The binder covered a largely helical surface of a YCII-related domain-containing protein from Actinomycetes, where charged and nonpolar side chains lay side by side, close to a strand and the loop that followed it.

Target sequence: MATFAVTYTYSDATTAGRDEHRPRHVEFLKSVFEEGLLVKSGPFGPEEAPGALLIIKGENKVEVETLMNRDPFHQNNLIDQREIRQWNIFFGADQN

The starting binder was a nanobody (VHH): EVQLVESGGGLVQAGGSLRLSCVASGITLSDDYNAWYRQPPGNERDWVATIYLGKTHYADSVKGRFTVSRDNAKNTLYLQMNSLEPEDTATYYCWDQDNFIWGQGTLVTVSS

Structure prediction before any mutation:
Amino acid sequence: MATFAVTYTYSDATTAGRDEHRPRHVEFLKSVFEEGLLVKSGPFGPEEAPGALLIIKGENKVEVETLMNRDPFHQNNLIDQREIRQWNIFFGADQN
Amino acid sequence: EVQLVESGGGLVQAGGSLRLSCVASGITLSDDYNAWYRQPPGNERDWVATIYLGKTHYADSVKGRFTVSRDNAKNTLYLQMNSLEPEDTATYYCWDQDNFIWGQGTLVTVSS
């Protein structure tokens, strides 16, 4: 199982639409977290361009793309740019 | 346990004002993503207003008439509603994204 960095870039034009769909978006993320596939996620800070980082586990990029296509933000065209890149952890691998 | 409790709803004439409150217990609102939604009779919940990290934004239908705010010392989210219209009639819910919790709702009825 590999780890992927998923980044979202948002525009101000979709702020209202994201708030409209945010409860469903959060339900989706919670379900992925409960499946053990979402490691961490959150919005970038207020001084950064609007967006989010999600750390997702999957077998390959296509599997992660298919999973993230279920995000209501994606389904409602509320994400300006989505990048999915395999991320090889050098420091901070699982420490148990 | 963890809950959000809305209050301040009621019957008001068009052009009037109301202030809704949402008191949190069992959680701290602090820097959470908080929002107000409303459910008109027979319809789905619609987004009204959001506050996150001191920034606010509003649905077009309420912009300039409604103001969302948060008092962290009182652990309370507010919605000030001015220039009320009959179309604002709905049950109003507060929401905390970080704890994935809704309030029970408070009914606002605006008569013409």

Residues were numbered sequentially along each chain, not by an antibody scheme. All structures were computed, and the effect of each mutation was inferred from the predicted interface rather than measured.

At the outset, the binder's framework residues Y37, W47 and W102 lay against the target between A16 and P23. Binder Y33 in CDR1 hydrogen-bonded to target D19 and R22, while CDR3 covered target R22, P23, V26 and K30. This design was the first running best.

## Step 1: L53Y, H57N and Q97A

With L53Y and H57N in CDR2 and Q97A in CDR3, the complex was predicted to be more stable. Binder Y53 rested on target P46, which the leucine had only grazed, and N57 exchanged the histidine's contact with target T15 for a hydrogen bond to D19. A97 gave up the glutamine's packing against target R22 and scarcely reached V26.

Elsewhere, binder Y52 gained contacts with target P43 and P46 and a hydrogen bond to the F44 backbone, while binder Y33 lost its hydrogen bonds to D19 and R22. Closer engagement of the target loop may have driven the gain, but no single mutation could be credited. All three were carried forward.

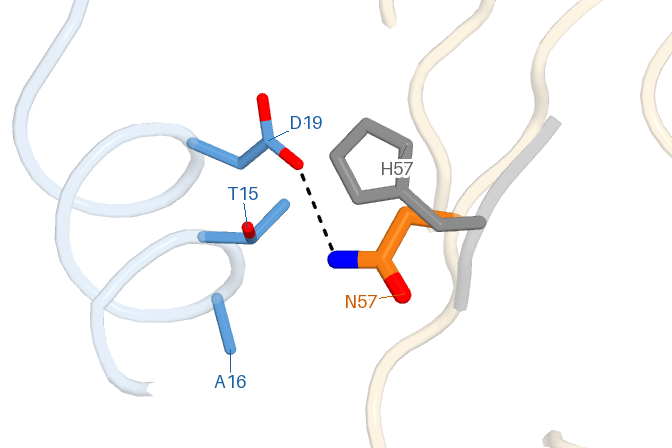
Binder H57N near target T15, A16 and D19, with the old side chain in gray, the new one in orange and target residues in blue. These views use one predicted model apiece and draw its polar contacts as dashes; some don't hold up in repeat predictions, and the text doesn't count them.

## Step 2: W95Y

Introducing W95Y in CDR3 gave looser predicted binding. The tryptophan had spanned target R22, P23 and V26, whereas the tyrosine reached only P23. Binder Y52 and K55 also lost packing against the target's P43–P46 segment. The smaller ring probably could not cover the same stretch of helix, and W95 was retained.

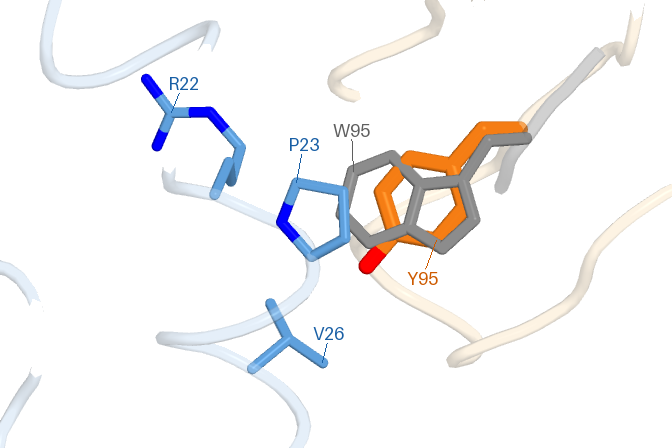
Binder W95Y with target R22, P23 and V26.

## Step 3: L29I

The L29I variant was predicted to bind less tightly than the running best. Neither side chain at this CDR1 position made lasting contact with the target. Binder Y33 recovered its hydrogen bonds to target D19 and R22, but binder Y52 came away from P46. Any effect was presumably indirect, perhaps through the shape of CDR1, and leucine was kept.

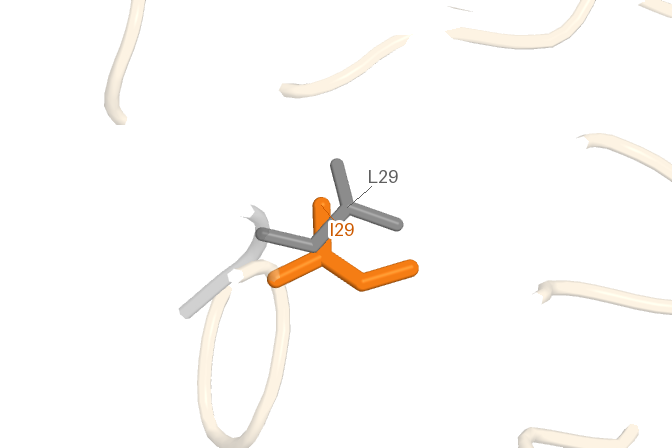
Binder L29I, with no target residue near enough to be drawn.

## Step 4: T50R

Once the binder acquired T50R in CDR2, the modelled complex was far less stable. The threonine had sat against target D19 and hydrogen-bonded to it. The arginine formed a salt bridge there, and binder Y33 also bonded to D19, but binder Y52 lost its hold on target P43, F44 and P46. Although the charges were complementary, the long side chain may have pushed CDR2 off the target loop. T50 stayed.

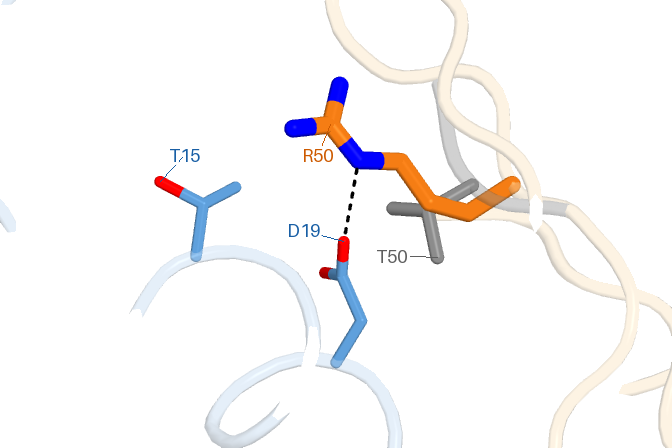
Binder T50R with target T15 and D19.

## Step 5: A97Y

When A97Y was introduced in CDR3, predicted binding loosened. The tyrosine lay against target R22 and V26, much as the original glutamine had. However, binder Y52 lost contact with target P43, and binder K55 with P46. Bulk at this position seemed to add helix contact at the expense of CDR2, so alanine remained.

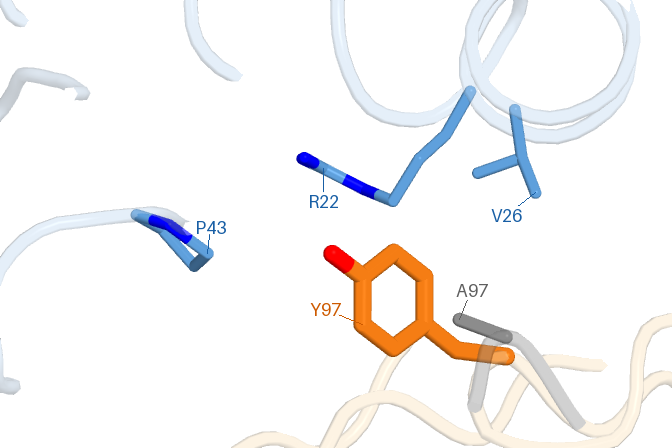
Binder A97Y with target R22, V26 and P43.

## Step 6: Y52R

The Y52R variant was predicted to bind more tightly than the running best. In CDR2, the arginine preserved the tyrosine's packing against target P43 and its hydrogen bond to the F44 backbone. Contact with target P46 was lost, both here and at binder K55. A charged guanidinium group is a good donor to a backbone carbonyl, which may have helped, but the contacts alone did not explain the gain. R52 was carried forward.

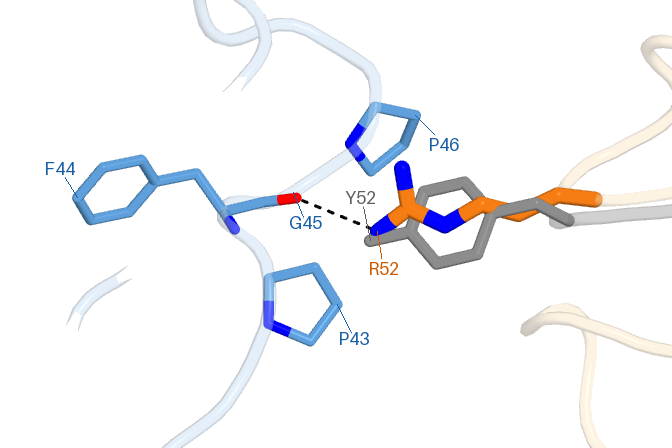
Binder Y52R beside target P43, F44, G45 and P46.

## Step 7: T50L, R52G and F100P

With T50L and R52G in CDR2 and F100P in CDR3, the complex was expected to be far less stable. The variant could not be placed reliably on the target, so its contacts were unknown. Leucine could not reproduce the threonine's hydrogen bond to target D19, glycine had no side chain to offer P43 or F44, and proline removed the aromatic ring that had covered V26. Any of these could have contributed, and none was adopted.

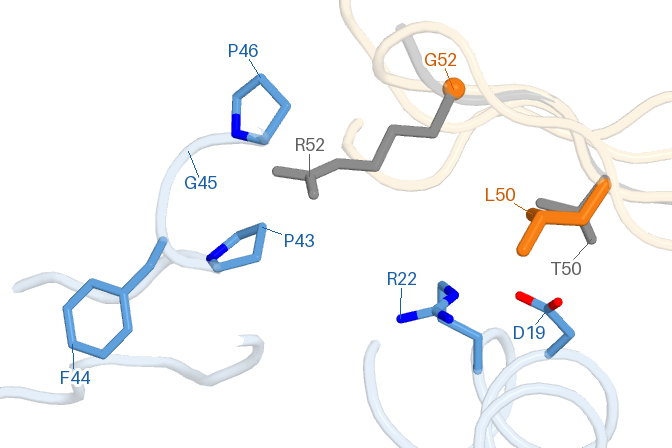
Binder R52G and T50L, laid onto the earlier design's pose, with target D19, R22 and P43 to P46.

## Step 8: T56I

Introducing T56I in CDR2 led to much looser predicted binding. Neither residue touched the target consistently. Even so, the hydrogen bonds from binder T50 to target D19 and from binder R52 to the F44 backbone disappeared, while binder Y33 gained one to D19. The threonine may have helped hold CDR2 in shape, and it was retained.

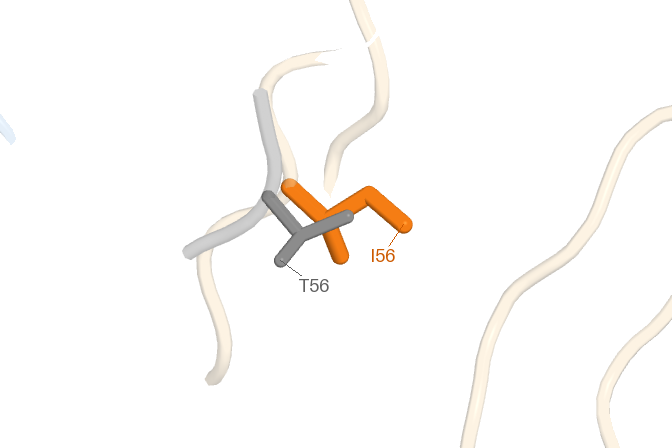
Binder T56I, with no target residue close enough to be shown.

## Step 9: D32N, R52Y and N57T

The variant combining D32N in CDR1 with R52Y and N57T in CDR2 was predicted to bind less tightly than the running best. Binder N32 lost the aspartate's marginal contact with target P43, while T57 kept the asparagine's hydrogen bond to D19. The restored Y52 again met target P43, F44 and P46, and binder K55 bonded to the P46 backbone, but binder T50 lost its hydrogen bond to D19. The result agreed with the preference for arginine in step 6, although the mutations could not be separated. All three were discarded.

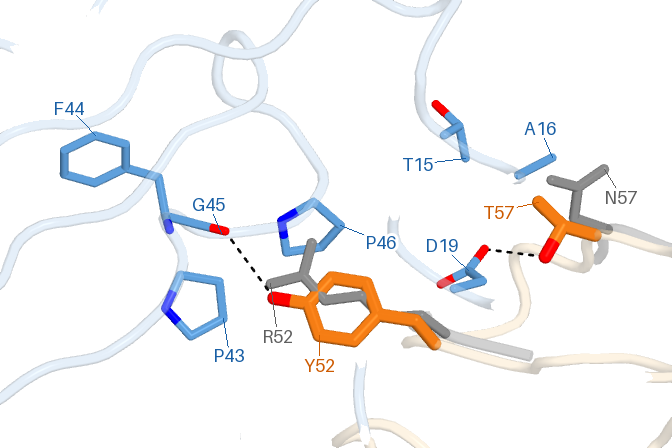
Binder R52Y and N57T with target T15, A16, D19 and P43 to P46.

## Step 10: T28E

With T28E in CDR1, the modelled complex was about as stable as before. Neither side chain engaged the target, which probably explained why the added charge was tolerated. The hydrogen bond from binder T50 to target D19 was lost without evident cost, suggesting that it was not essential by itself. The running best kept T28.

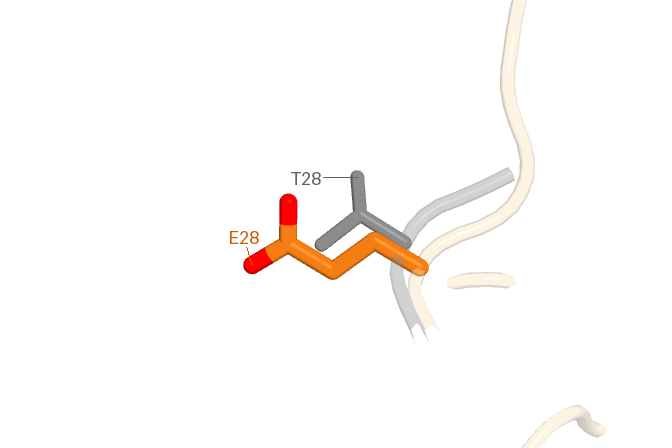
Binder T28E, with no target residue within drawing range.

## Step 11: Y53F

When Y53F was introduced in CDR2, predicted binding held roughly steady. Phenylalanine rested on target P46 as tyrosine had. Aromatic faces pair well with proline rings, and the hydroxyl appeared to add little. With no gain from the exchange, Y53 remained.

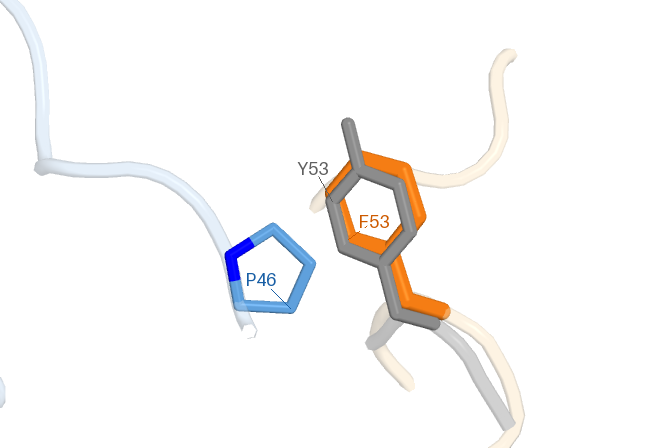
Binder Y53F with target P46.

## Step 12: D32E, Y33L and R52N

The variant carrying D32E and Y33L in CDR1 and R52N in CDR2 was predicted to bind far less tightly than the running best. Binder Y33 had bridged target R22 and P43, but leucine reached only R22. Binder E32 lost the faint contact with P43, and N52 held neither P43 nor the F44 backbone. This combined withdrawal from the strand and loop was a likely cause, though the share of each mutation was unresolved. None was kept.

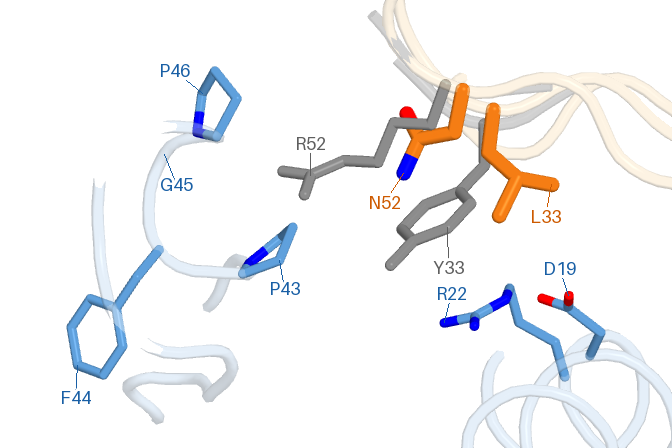
Binder Y33L and R52N with target D19, R22 and P43 to P46.

## Step 13: Y33Q

Given Y33Q alone, the complex was predicted to be far less stable. The glutamine stayed against target R22 and added hydrogen bonds to D19 and R22. It did not reach P43, however, and binder R52 lost its bond to the target F44 backbone. The new polar contacts apparently could not replace the ring, and the mutation was dropped.

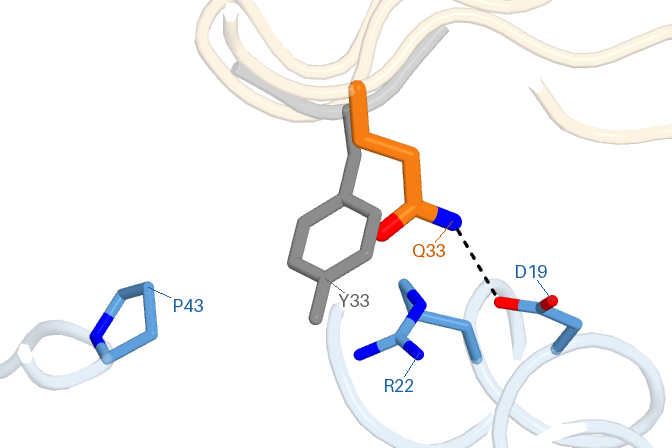
Binder Y33Q with target D19, R22 and P43.

## Step 14: Y33M

Introducing Y33M gave much looser predicted binding. Methionine kept the contact with target R22 but lost P43, and the bond from binder R52 to the F44 backbone again disappeared. Polar and nonpolar replacements had now fared alike, suggesting that the position needed a broad, rigid ring to span R22 and P43. Tyrosine was retained.

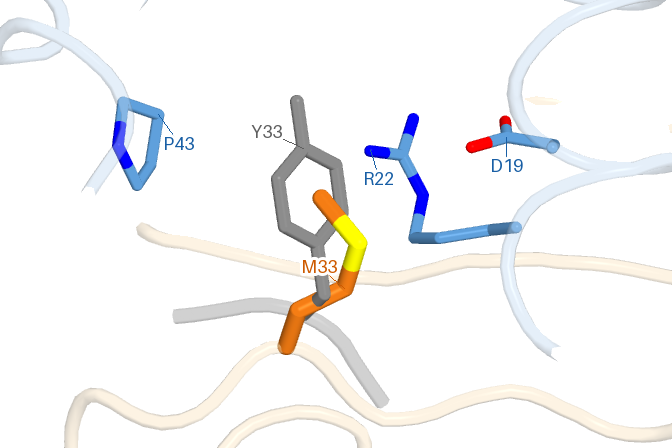
Binder Y33M with target D19, R22 and P43.

## Step 15: Y53H

The Y53H variant was predicted to bind less tightly than the running best. Histidine still lay against target P46, so the contacts did not account for the decline. Since phenylalanine had been tolerated, the smaller, more polar imidazole was probably a poorer partner for proline than a six-membered ring. Y53 stayed.

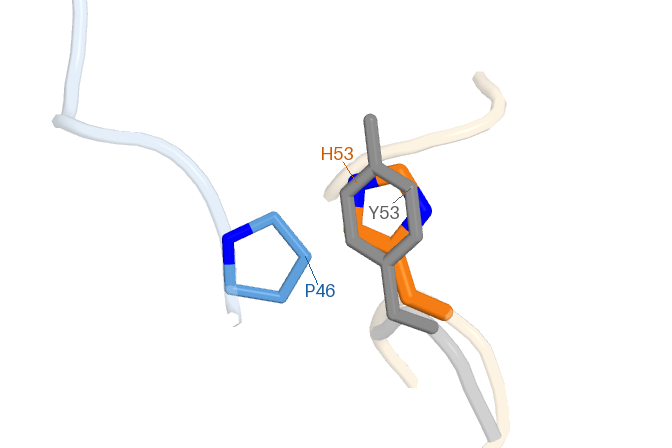
Binder Y53H with target P46.

## Step 16: D98K

With D98K in CDR3, the modelled complex was more stable. Neither aspartate nor lysine made persistent contact with the target, and no contacts changed elsewhere, leaving the benefit of this charge reversal unexplained. The mutation was carried forward.

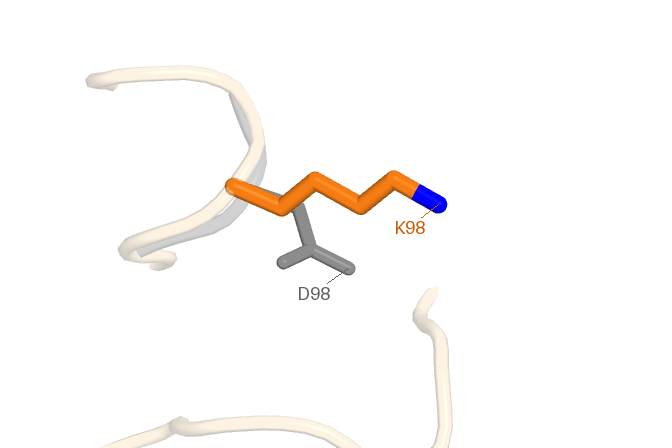
Binder D98K, with no target residue near enough to appear.

## The resulting design

The best design overall emerged from step 16 and differed from the start by Y52R, L53Y, H57N, Q97A and D98K. Its interface was modelled with confidence, and its predicted binding was far stronger than that of the starting nanobody.

Final sequence: EVQLVESGGGLVQAGGSLRLSCVASGITLSDDYNAWYRQPPGNERDWVATIRYGKTNYADSVKGRFTVSRDNAKNTLYLQMNSLEPEDTATYYCWDAKNFIWGQGTLVTVSS

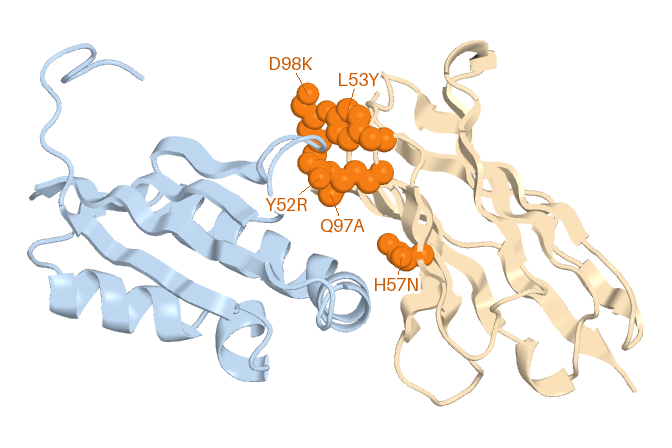
The whole final complex, with the target in pale blue, the binder in pale orange and the side chains that differ from the start as orange spheres.

## What the target favored

The predictions favored a binder that held the target's helix and its P43–P46 segment together. On the helix, they preferred tryptophan at binder position 95, spanning R22, P23 and V26. Binder F100 covered V26 and K30, and framework Y37, W47 and W102 covered the stretch from A16 to P23, though none of these was tested alone. Beside target D19, a small threonine at binder position 50 did far better than arginine.

Toward the strand and loop, the predictions favored tyrosine at binder position 33 to bridge R22 and P43, arginine at 52 to meet P43 and the F44 backbone, and tyrosine or phenylalanine at 53 against P46. Away from direct contact, they preferred L29, T56 and K98 in the binder, for reasons that remained uncertain.

They disfavored removing the ring at binder position 33, shrinking those at 53 and 95, or placing a bulky side chain at 50 or 97. Extra hydrogen bonds or a salt bridge to the helix did not rescue predicted binding when the binder's grip on the P43–P46 segment slipped.